Client: What is the starting design, and how does it sit on the target?

Consultant: It is a nanobody against a DUF3427 domain-containing protein from Staphylococcus aureus.

Target sequence: LVGTEICIRDRLYGLFTFPQLYGLYLFLEDLIELSKYNNEKYQKGKNGLILYNKYSREDFSKIFNWNKNGSSVIMGYMIRSQEMPIFITYDKHEDISDSTKYEDEFLSQDELKWFTKSNRTLKSKEVQKILSHRAKGIKMYIFVQKKDDDGIYFYYLGTAGYIEGSEKQDKMPNGSNVVTMDLALDKAVRDDIYRYITN

Starting nanobody: EVQLVESGGGLVQAGGSLRLSCAASGRTSSIYAMGWFRQAPGKERTFVARIKWSDGRTYYADSVKGRFTISRDNAKNTVYLQMNSLKPEDTAIYYCAADVSADYPTGYSYWGQGTQVTVSS

The predicted pose of the binder on its target:
């Protein structure tokens, strides 16, 4: 008789006195975890996008069948009847000058200050469509890359929604009208991705 | 499930004040933010104010900035709307709404029954 090893084996054999119950327990635990994983994946991947995977603008167009309606290059963002992809090249500038004031900026891991394209006002049809995106059934898909990466691939950060009351008429340094607003991400950005993008 | 019950509505003269309350119950741990909306007769429901539950960050419609204040009491799972300098244009049914975390679609998923606010001139 060997002390610790035999005692451990005796405990395991005691559990295996009812092997069907122990096996069923392990199987049920695995099913529960797989079900949770599949539910999260397929609910969020119904459109073919997987959180924190990298996608190009062309990848988005293929997944959402945008190429069928004529080729379009997504310059920053575009809005269609049900989708609004937003592609951000995130630049964390060490100079705290006016350039930092006029760039997209994470306010937290779950909220992002965001700018429209130039020559937009709060009255612009495009801006009004953005502000009413939920009522129109338009989903915002957020893609972010770090400027230093220079590639065509962006991390998918999930869907977001416009935060009512955050919209503000603003101007770029060159005098062009823009609209700023805050976007709430459905899920806070995972710590490693957030730190990578923002540092 | 989150249930919301508003209170504090009533009739008030222009320039007066009211304080609305909204008590949340049920799965309140899922609340990301709470908001107030209002709907005048024959009009669309419009945004009034929002407060983020975790950090207290607030947002207001331009029409109420400086007059209305949204606040929260975490211990009571209650949000308040302090309405000062009321105008006849503020007359509406005021709805409390809860924005719950992390499910599609995002936005306010739970609504109260509303409380009437009437501002006489």
């Amino acid at each position: 008789l060997v002390g610790t090893e035999i005692c451990i084996r005796d405990r395991l054999y005691g559990l295996f006195t009812f092997p069907q119950l122990y096996g069923l327990y392990l199987f049920l635990e695995d099913l529960i975890e797989l079900s949770k994983y599949n539910n999260e994946k397929y609910q969020k991947g119904k459109n073919g996008l997987i959180l924190y995977n990298k996608y190009s603008r062309e990848d988005f167009s293929k997944i959402f069948n945008w190429n069928k309606n004529g080729s379009s290059v997504i310059m920053g963002y575009m809005i269609r009847s049900q989708e609004m992809p937003i592609f951000i090249t995130y630049d964390k500038h060490e100079d705290i000058s006016d350039s930092t004031k006029y760039e997209d900026e994470f306010l937290s891991q779950d909220e992002l200050k965001w700018f429209t394209k130039s020559n937009r006002t709060l009255k612009s049809k495009e801006v009004q469509k953005i502000l009413s995106h939920r009522a129109k059934g338009i989903k915002m898909y957020i893609f972010v890359q770090k400027k230093d990466d220079d590639g065509i691939y962006f991390y998918y950060l999930g869907t977001a929604g416009y935060i009512e009351g955050s919209e503000k008429q603003d101007k770029m340094p060159n005098g062009s009208n823009v609209v700023t607003m805050d976007l709430a991400l459905d899920k806070a950005v995972r710590d490693d991705i957030y730190r990578y993008i923002t540092n | 499930e989150v249930q919301l019950v508003e209170s504090g509505g009533g009739l008030v003269q222009a320039g007066g004040s009211l304080r609305l309350s909204c008590a949340a119950s049920g799965r309140t741990s899922s609340i990301y933010a709470m908001g107030w909306f209002r709907q005048a007769p024959g009009k669309e429901r419009t945004f009034v104010a929002r407060i983020k539950w975790s950090d207290g960050r607030t947002y207001y419609a331009d029409s109420v900035k400086g007059r209305f204040t949204i606040s929260r009491d975490n211990a009571k799972n209650t949000v308040y709307l302090q309405m000062n300098s009321l105008k006849p244009e503020d007359t509406a049914i005021y709805y409390c709404a809860a924005d719950v975390s992390a499910d599609y679609p995002t936005g306010y998923s739970y609504w109260g029954q509303g409380t009437q606010v009437t501002v006489s001139s």

Every structure and binding effect here is predicted by computation, not measured. Numbering runs sequentially along each chain, without an antibody scheme.

The nanobody lies across several strands and loops. Y32 in CDR1, with K52 and R57 in CDR2, meets the target's acidic D110 and E111. Framework F47 and CDR2's R50 and Y59 cover the target loop from I163 to S166, and Y59 also reaches D182. In CDR3, Y104 rests on the target's T159, while T106 meets R134 and D186.

Client: What happens with Y32I and K52R together?

Consultant: They bring a large predicted loss. Y32 hydrogen-bonds to the target's E111, and K52 forms salt bridges with D110 and E111, but the mutant cannot be placed reliably. Isoleucine has no hydroxyl, and arginine keeps the charge in a bulkier shape. Either could be responsible.

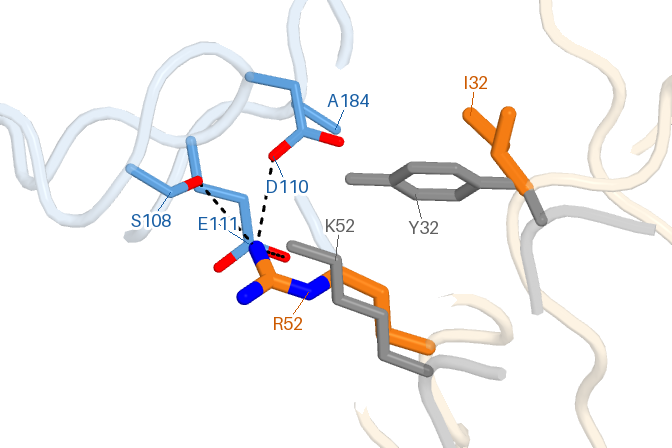
Y32I and K52R beside the target's D110 and E111, with old side chains gray, new ones orange and target residues blue. Throughout, dashed lines are the polar contacts of just the one model drawn; some don't hold up in repeat predictions, and the text doesn't count them.

Client: How about S101N with G107E, both in CDR3?

Consultant: Predicted binding is stronger, and this mutant becomes the incumbent. N101 brushes the target's D186 where serine had no lasting contact, while E107 gives up glycine's faint touch on R134. Their neighbors change more: P105 settles against the target's A160 and A184, and Y104 hydrogen-bonds to K139, although T106 loses its backbone bond to R134 and its contact with D186. The loop seems to reseat, but neither replacement can be credited alone.

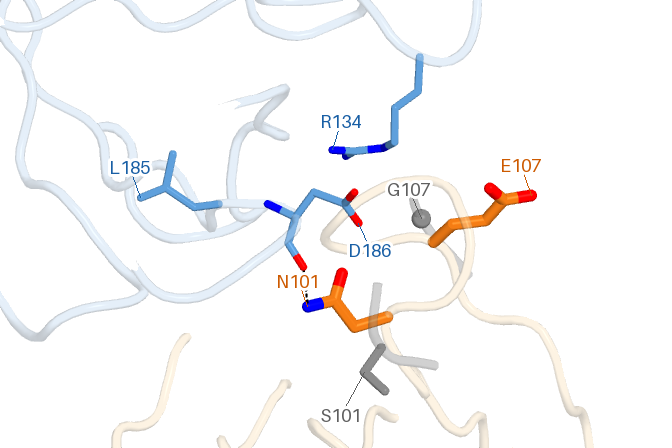
S101N and G107E with the target's R134, L185 and D186.

Client: And Y32L on that incumbent?

Consultant: It gives a predicted loss. The tyrosine now hydrogen-bonds to both D110 and E111 of the target, whereas leucine makes no sustained contact. The bond from Y104 to the target's K139 also goes. An acidic patch probably has little use for a shorter, purely hydrocarbon side chain.

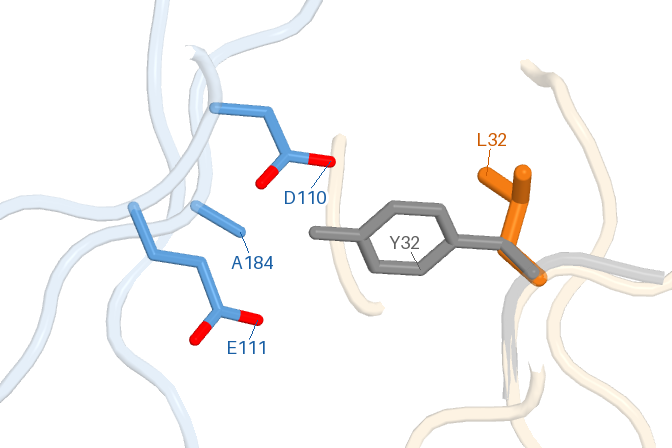
Y32L near the target's D110, E111 and A184.

Client: What does R50V do when paired with K52R?

Consultant: Predicted binding is much weaker, with no dependable pose. In the incumbent, R50 only grazes the target's I163, while K52 hydrogen-bonds to S108 and pairs with D110 and E111. Both mutants carrying K52R fare badly, which casts suspicion on arginine there, but each includes another replacement.

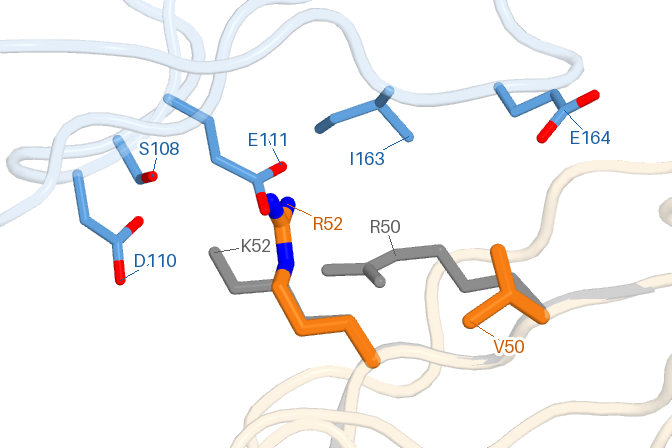
R50V and K52R, laid onto the incumbent's pose, with the target's S108, D110, E111 and I163.

Client: Back in CDR3, what about T106L?

Consultant: The predicted loss is large. In the incumbent, T106 hydrogen-bonds to the target's R134 and the backbone of Y162, and leans on I163. Leucine fits against R134, G161, I163 and A184 but makes neither bond, and P105 loses the target's A160. Added nonpolar contact apparently cannot make up for a well-placed hydroxyl.

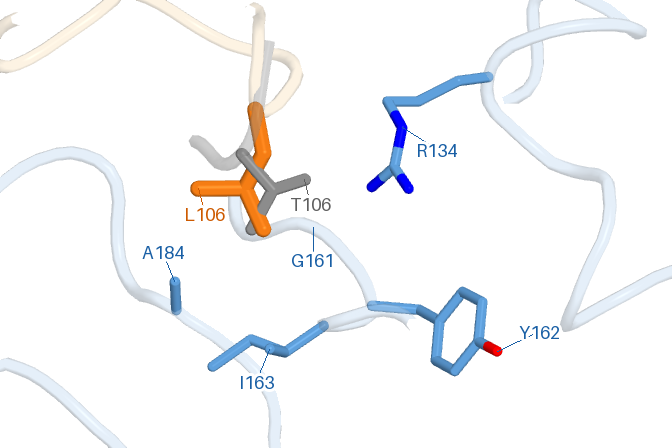
T106L among the target's R134, G161, Y162, I163 and A184.

Client: How does Y59H fare in CDR2?

Consultant: Far weaker binding is predicted. Y59 spreads over the target's I163, G165, S166 and D182, and hydrogen-bonds to D182. With histidine, the model finds no convincing arrangement. The smaller ring may be unable to fill that surface as well.

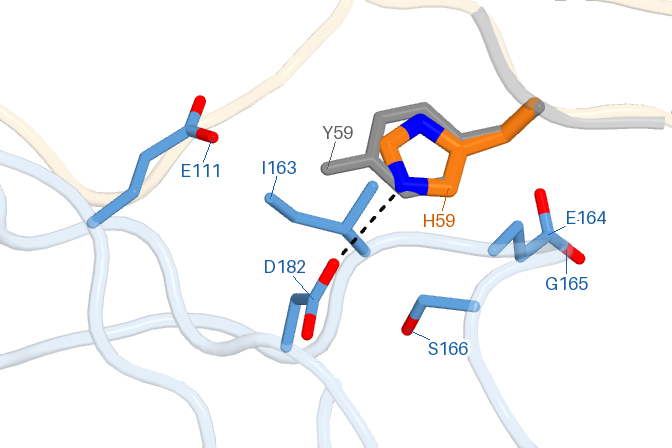
Y59H beside the target's I163, G165, S166 and D182.

Client: What if N101G removes that side chain altogether?

Consultant: Predicted binding is essentially unchanged, so N101 stays. Asparagine and glycine both just skim the target's D186. Elsewhere, T106 gains contact with the target's Y162, and R57 loses L107. The asparagine side chain therefore seems to contribute little at this stage.

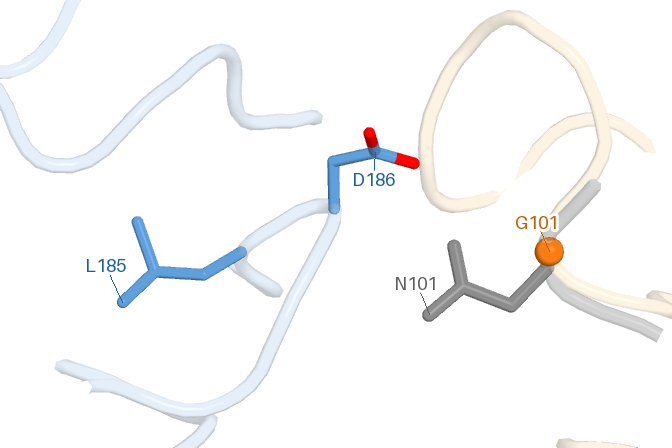
N101G next to the target's L185 and D186.

Client: And K52P by itself?

Consultant: That is a large predicted loss, and the complex has no trustworthy pose. Proline cannot supply lysine's hydrogen bond to the target's S108 or its salt bridges to D110 and E111. It also restricts the backbone, so the cause could be lost charge, a distorted CDR2, or both.

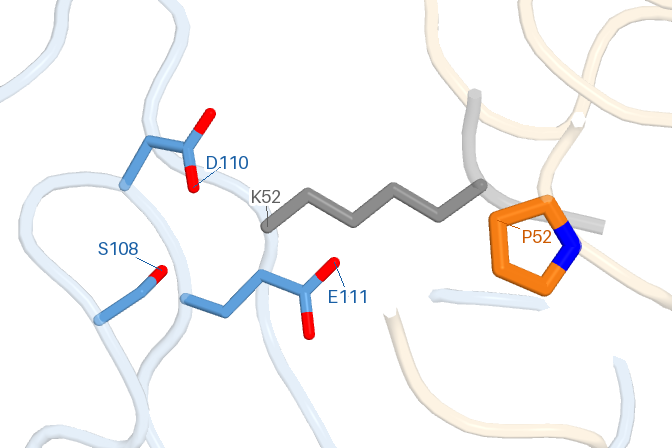
K52P facing the target's S108, D110 and E111.

Client: What comes of N101Y together with T106W?

Consultant: Predicted binding falls sharply. Y101 loses asparagine's light touch on the target's D186. W106 lies against R134, G161 and A184 without threonine's hydrogen bonds, and neighboring P105 comes away from the target's A160, A184 and L185. A bulky ring prying up the loop would fit the T106L result, though N101Y may share the blame.

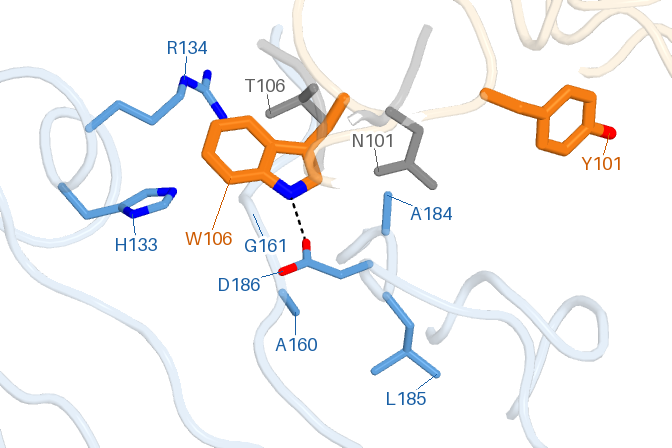
N101Y and T106W with the target's R134, A160, G161, A184, L185 and D186.

Client: Where does Y104S, in the same loop, leave us?

Consultant: With a predicted gain and a new incumbent. The tyrosine touches and hydrogen-bonds to the target's K139, whereas serine only brushes D186. Meanwhile, T106 picks up contact with the target's Y162. Perhaps the smaller residue lets the loop sit more comfortably. A hydrogen bond in a model is not necessarily worth keeping.

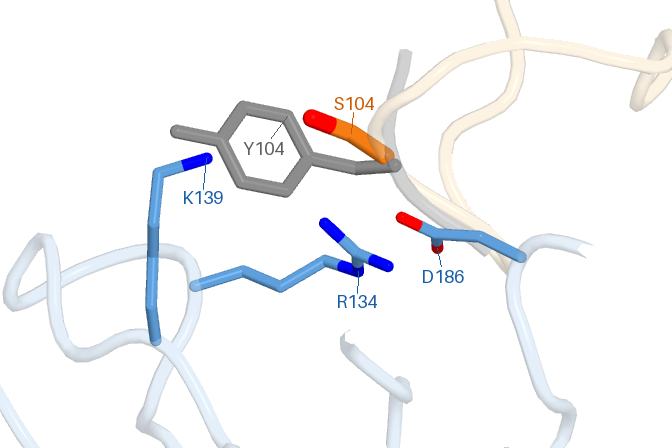
Y104S near the target's R134, K139 and D186.

Client: And the same kind of replacement in CDR2, Y59S?

Consultant: Here the prediction is a large loss, with no reliable placement. Serine keeps a hydroxyl, but is probably too short to reach the target's D182, and has no ring to lay over I163, G165 and S166. Together with Y59H, this suggests that tyrosine's full size matters.

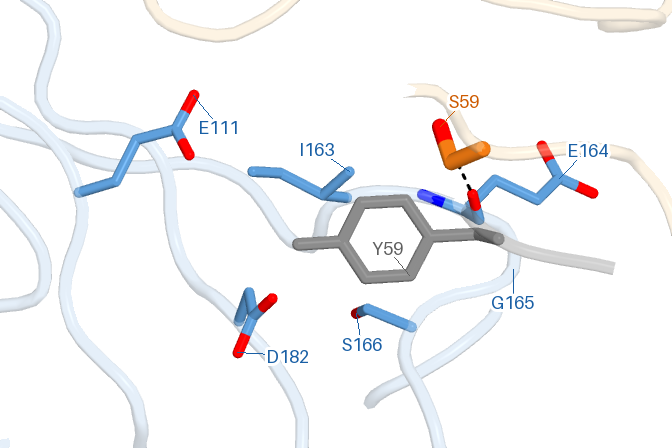
Y59S with the target's I163, G165, S166 and D182.

Client: T106D would put an acid near the target's R134. What is the outcome?

Consultant: Predicted binding is far weaker, and no pose is well supported. Besides bonding to the target's R134, threonine nestles against G161, Y162 and I163 and bonds to the Y162 backbone. Aspartate might pair with arginine, but it lacks the hydroxyl and methyl groups, and its charge may be costly to bury. The site seems to need more than polarity.

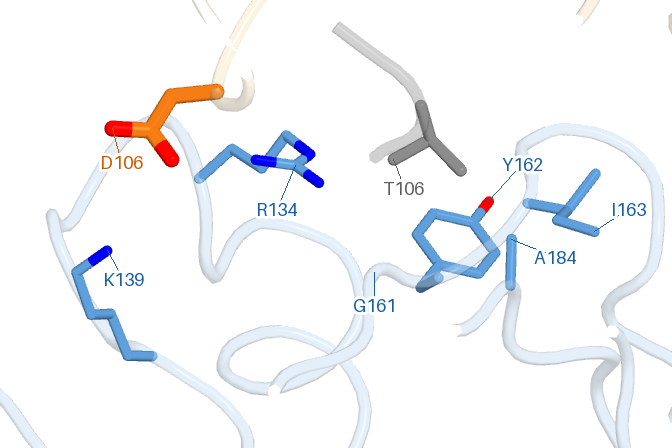
T106D, laid onto the incumbent's pose, with the target's R134, G161, Y162 and I163.

Client: What about Y32H in CDR1?

Consultant: Weaker binding is predicted. In this incumbent, tyrosine rests on the target's D110 and A184 and hydrogen-bonds to E111, while histidine only grazes D110. New contacts from F47 to the target's G165 and from Y59 to E111 do not compensate. As with leucine, the likely shortfall is reach.

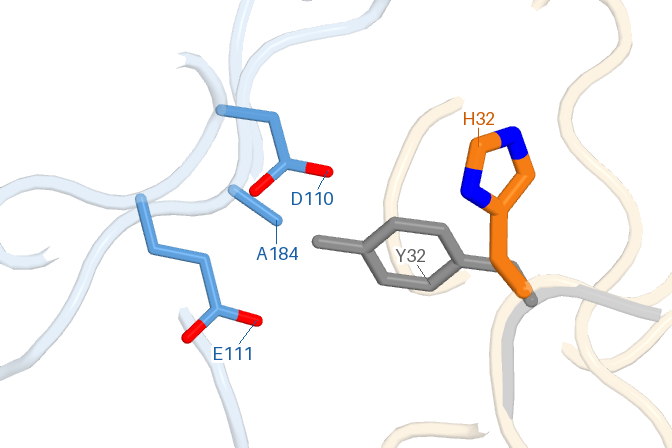
Y32H beside the target's D110, E111 and A184.

Client: How do A102Y and S104Q do together?

Consultant: They make no appreciable predicted difference, and neither is carried forward. A102 and S104 each skim the target's D186, and their larger successors make no lasting contact. These CDR3 positions seem able to take some bulk, perhaps by pointing it toward solvent.

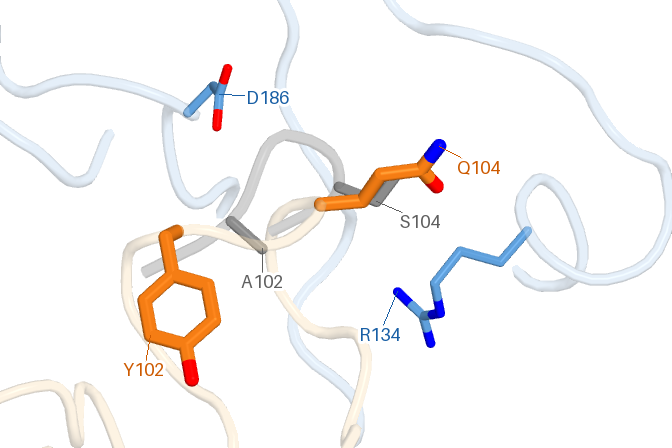
A102Y and S104Q near the target's R134 and D186.

Client: And Y59H combined with A102N?

Consultant: The pair gives a large predicted loss. This time H59 is placed, still touching the target's I163, G165 and S166 and hydrogen-bonding to D182, but without tyrosine's packing against D182. N102 loses alanine's faint contact with D186. These modest changes hardly explain the size of the drop, though the earlier result for Y59H alone points to the histidine.

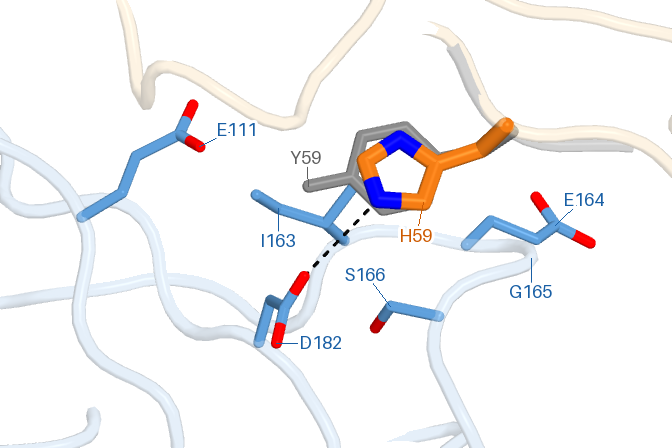
Y59H against the target's I163, G165, S166 and D182.

Client: What does V100L do, early in CDR3?

Consultant: It yields a predicted gain and becomes the incumbent. Neither valine nor leucine holds any contact with the target, and the only addition is framework F47 meeting the target's G165. The contacts do not really explain this result. Leucine may support the loop from within the nanobody, but that is conjecture.

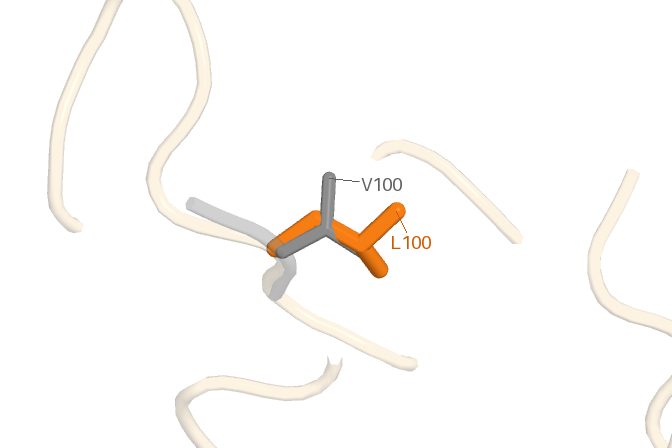
V100L, with no target residue close enough to be drawn.

Client: What follows from A102G?

Consultant: Predicted binding is weaker. In this incumbent A102 has no persistent contact with the target, and neither does glycine, yet Y32 loses its hydrogen bond to the target's D110. Since tyrosine is tolerated here alongside S104Q, the trouble may be glycine's flexibility loosening the loop.

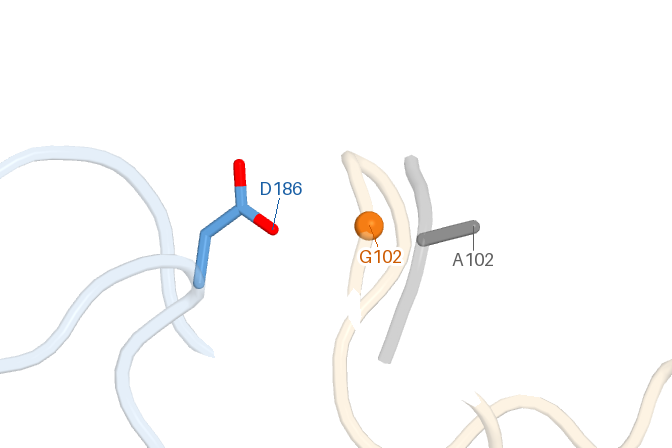
A102G near the target's D186.

Client: And S104R?

Consultant: That is a predicted loss. S104 now stays clear of the target, while arginine brushes R134 and D186 without forming a salt bridge, and T106 loses its fit against the target's G161 and Y162. A long, positive side chain near R134 may unsettle the loop. Size alone is an incomplete explanation, given the neutral mutant containing glutamine.

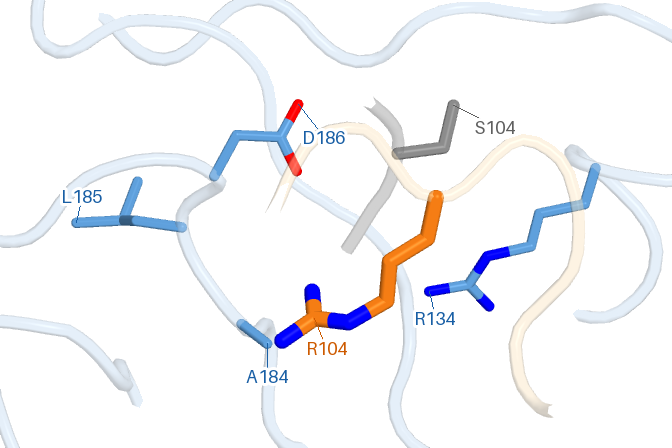
S104R with the target's R134, A184, L185 and D186.

Client: Which design comes out best overall?

Consultant: The incumbent carrying V100L, S101N, Y104S and G107E, all in CDR3. Its predicted binding is much stronger than the starting design's, and its interface is modelled with confidence.

Final nanobody: EVQLVESGGGLVQAGGSLRLSCAASGRTSSIYAMGWFRQAPGKERTFVARIKWSDGRTYYADSVKGRFTISRDNAKNTVYLQMNSLKPEDTAIYYCAADLNADSPTEYSYWGQGTQVTVSS

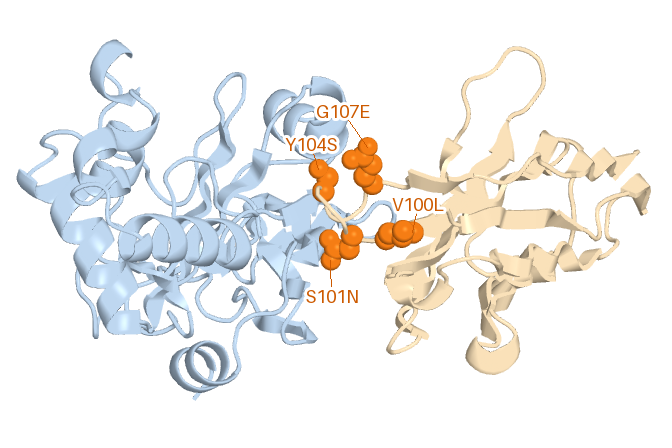
The whole final complex, with the target pale blue, the binder pale orange and side chains that differ from the start as orange spheres.

Client: So what does this target want from a binder?

Consultant: At the target's D110 and E111, the predictions favor a long hydrogen-bond donor, tyrosine, at binder position 32 and a positive lysine at 52, which also reaches the target's S108. Over the target's I163 to S166 and D182, they favor a full tyrosine at 59. Between the target's R134 and Y162, they favor a compact threonine at 106, with neighboring P105 seated on the target's A160, A184, L185 and D186. The binder's F47, R50 and R57 add contacts, but none is tested alone.

Around those anchors, the predictions favor leucine at 100 and a small serine at 104, with N101 and E107 supported only as a pair. They argue against shorter side chains at 32 or 59, proline at 52, bulk or negative charge at 106, glycine at 102 and arginine at 104, and they leave arginine at 52 suspect. The pattern they favor keeps the anchoring side chains and adjusts the CDR3 residues around them.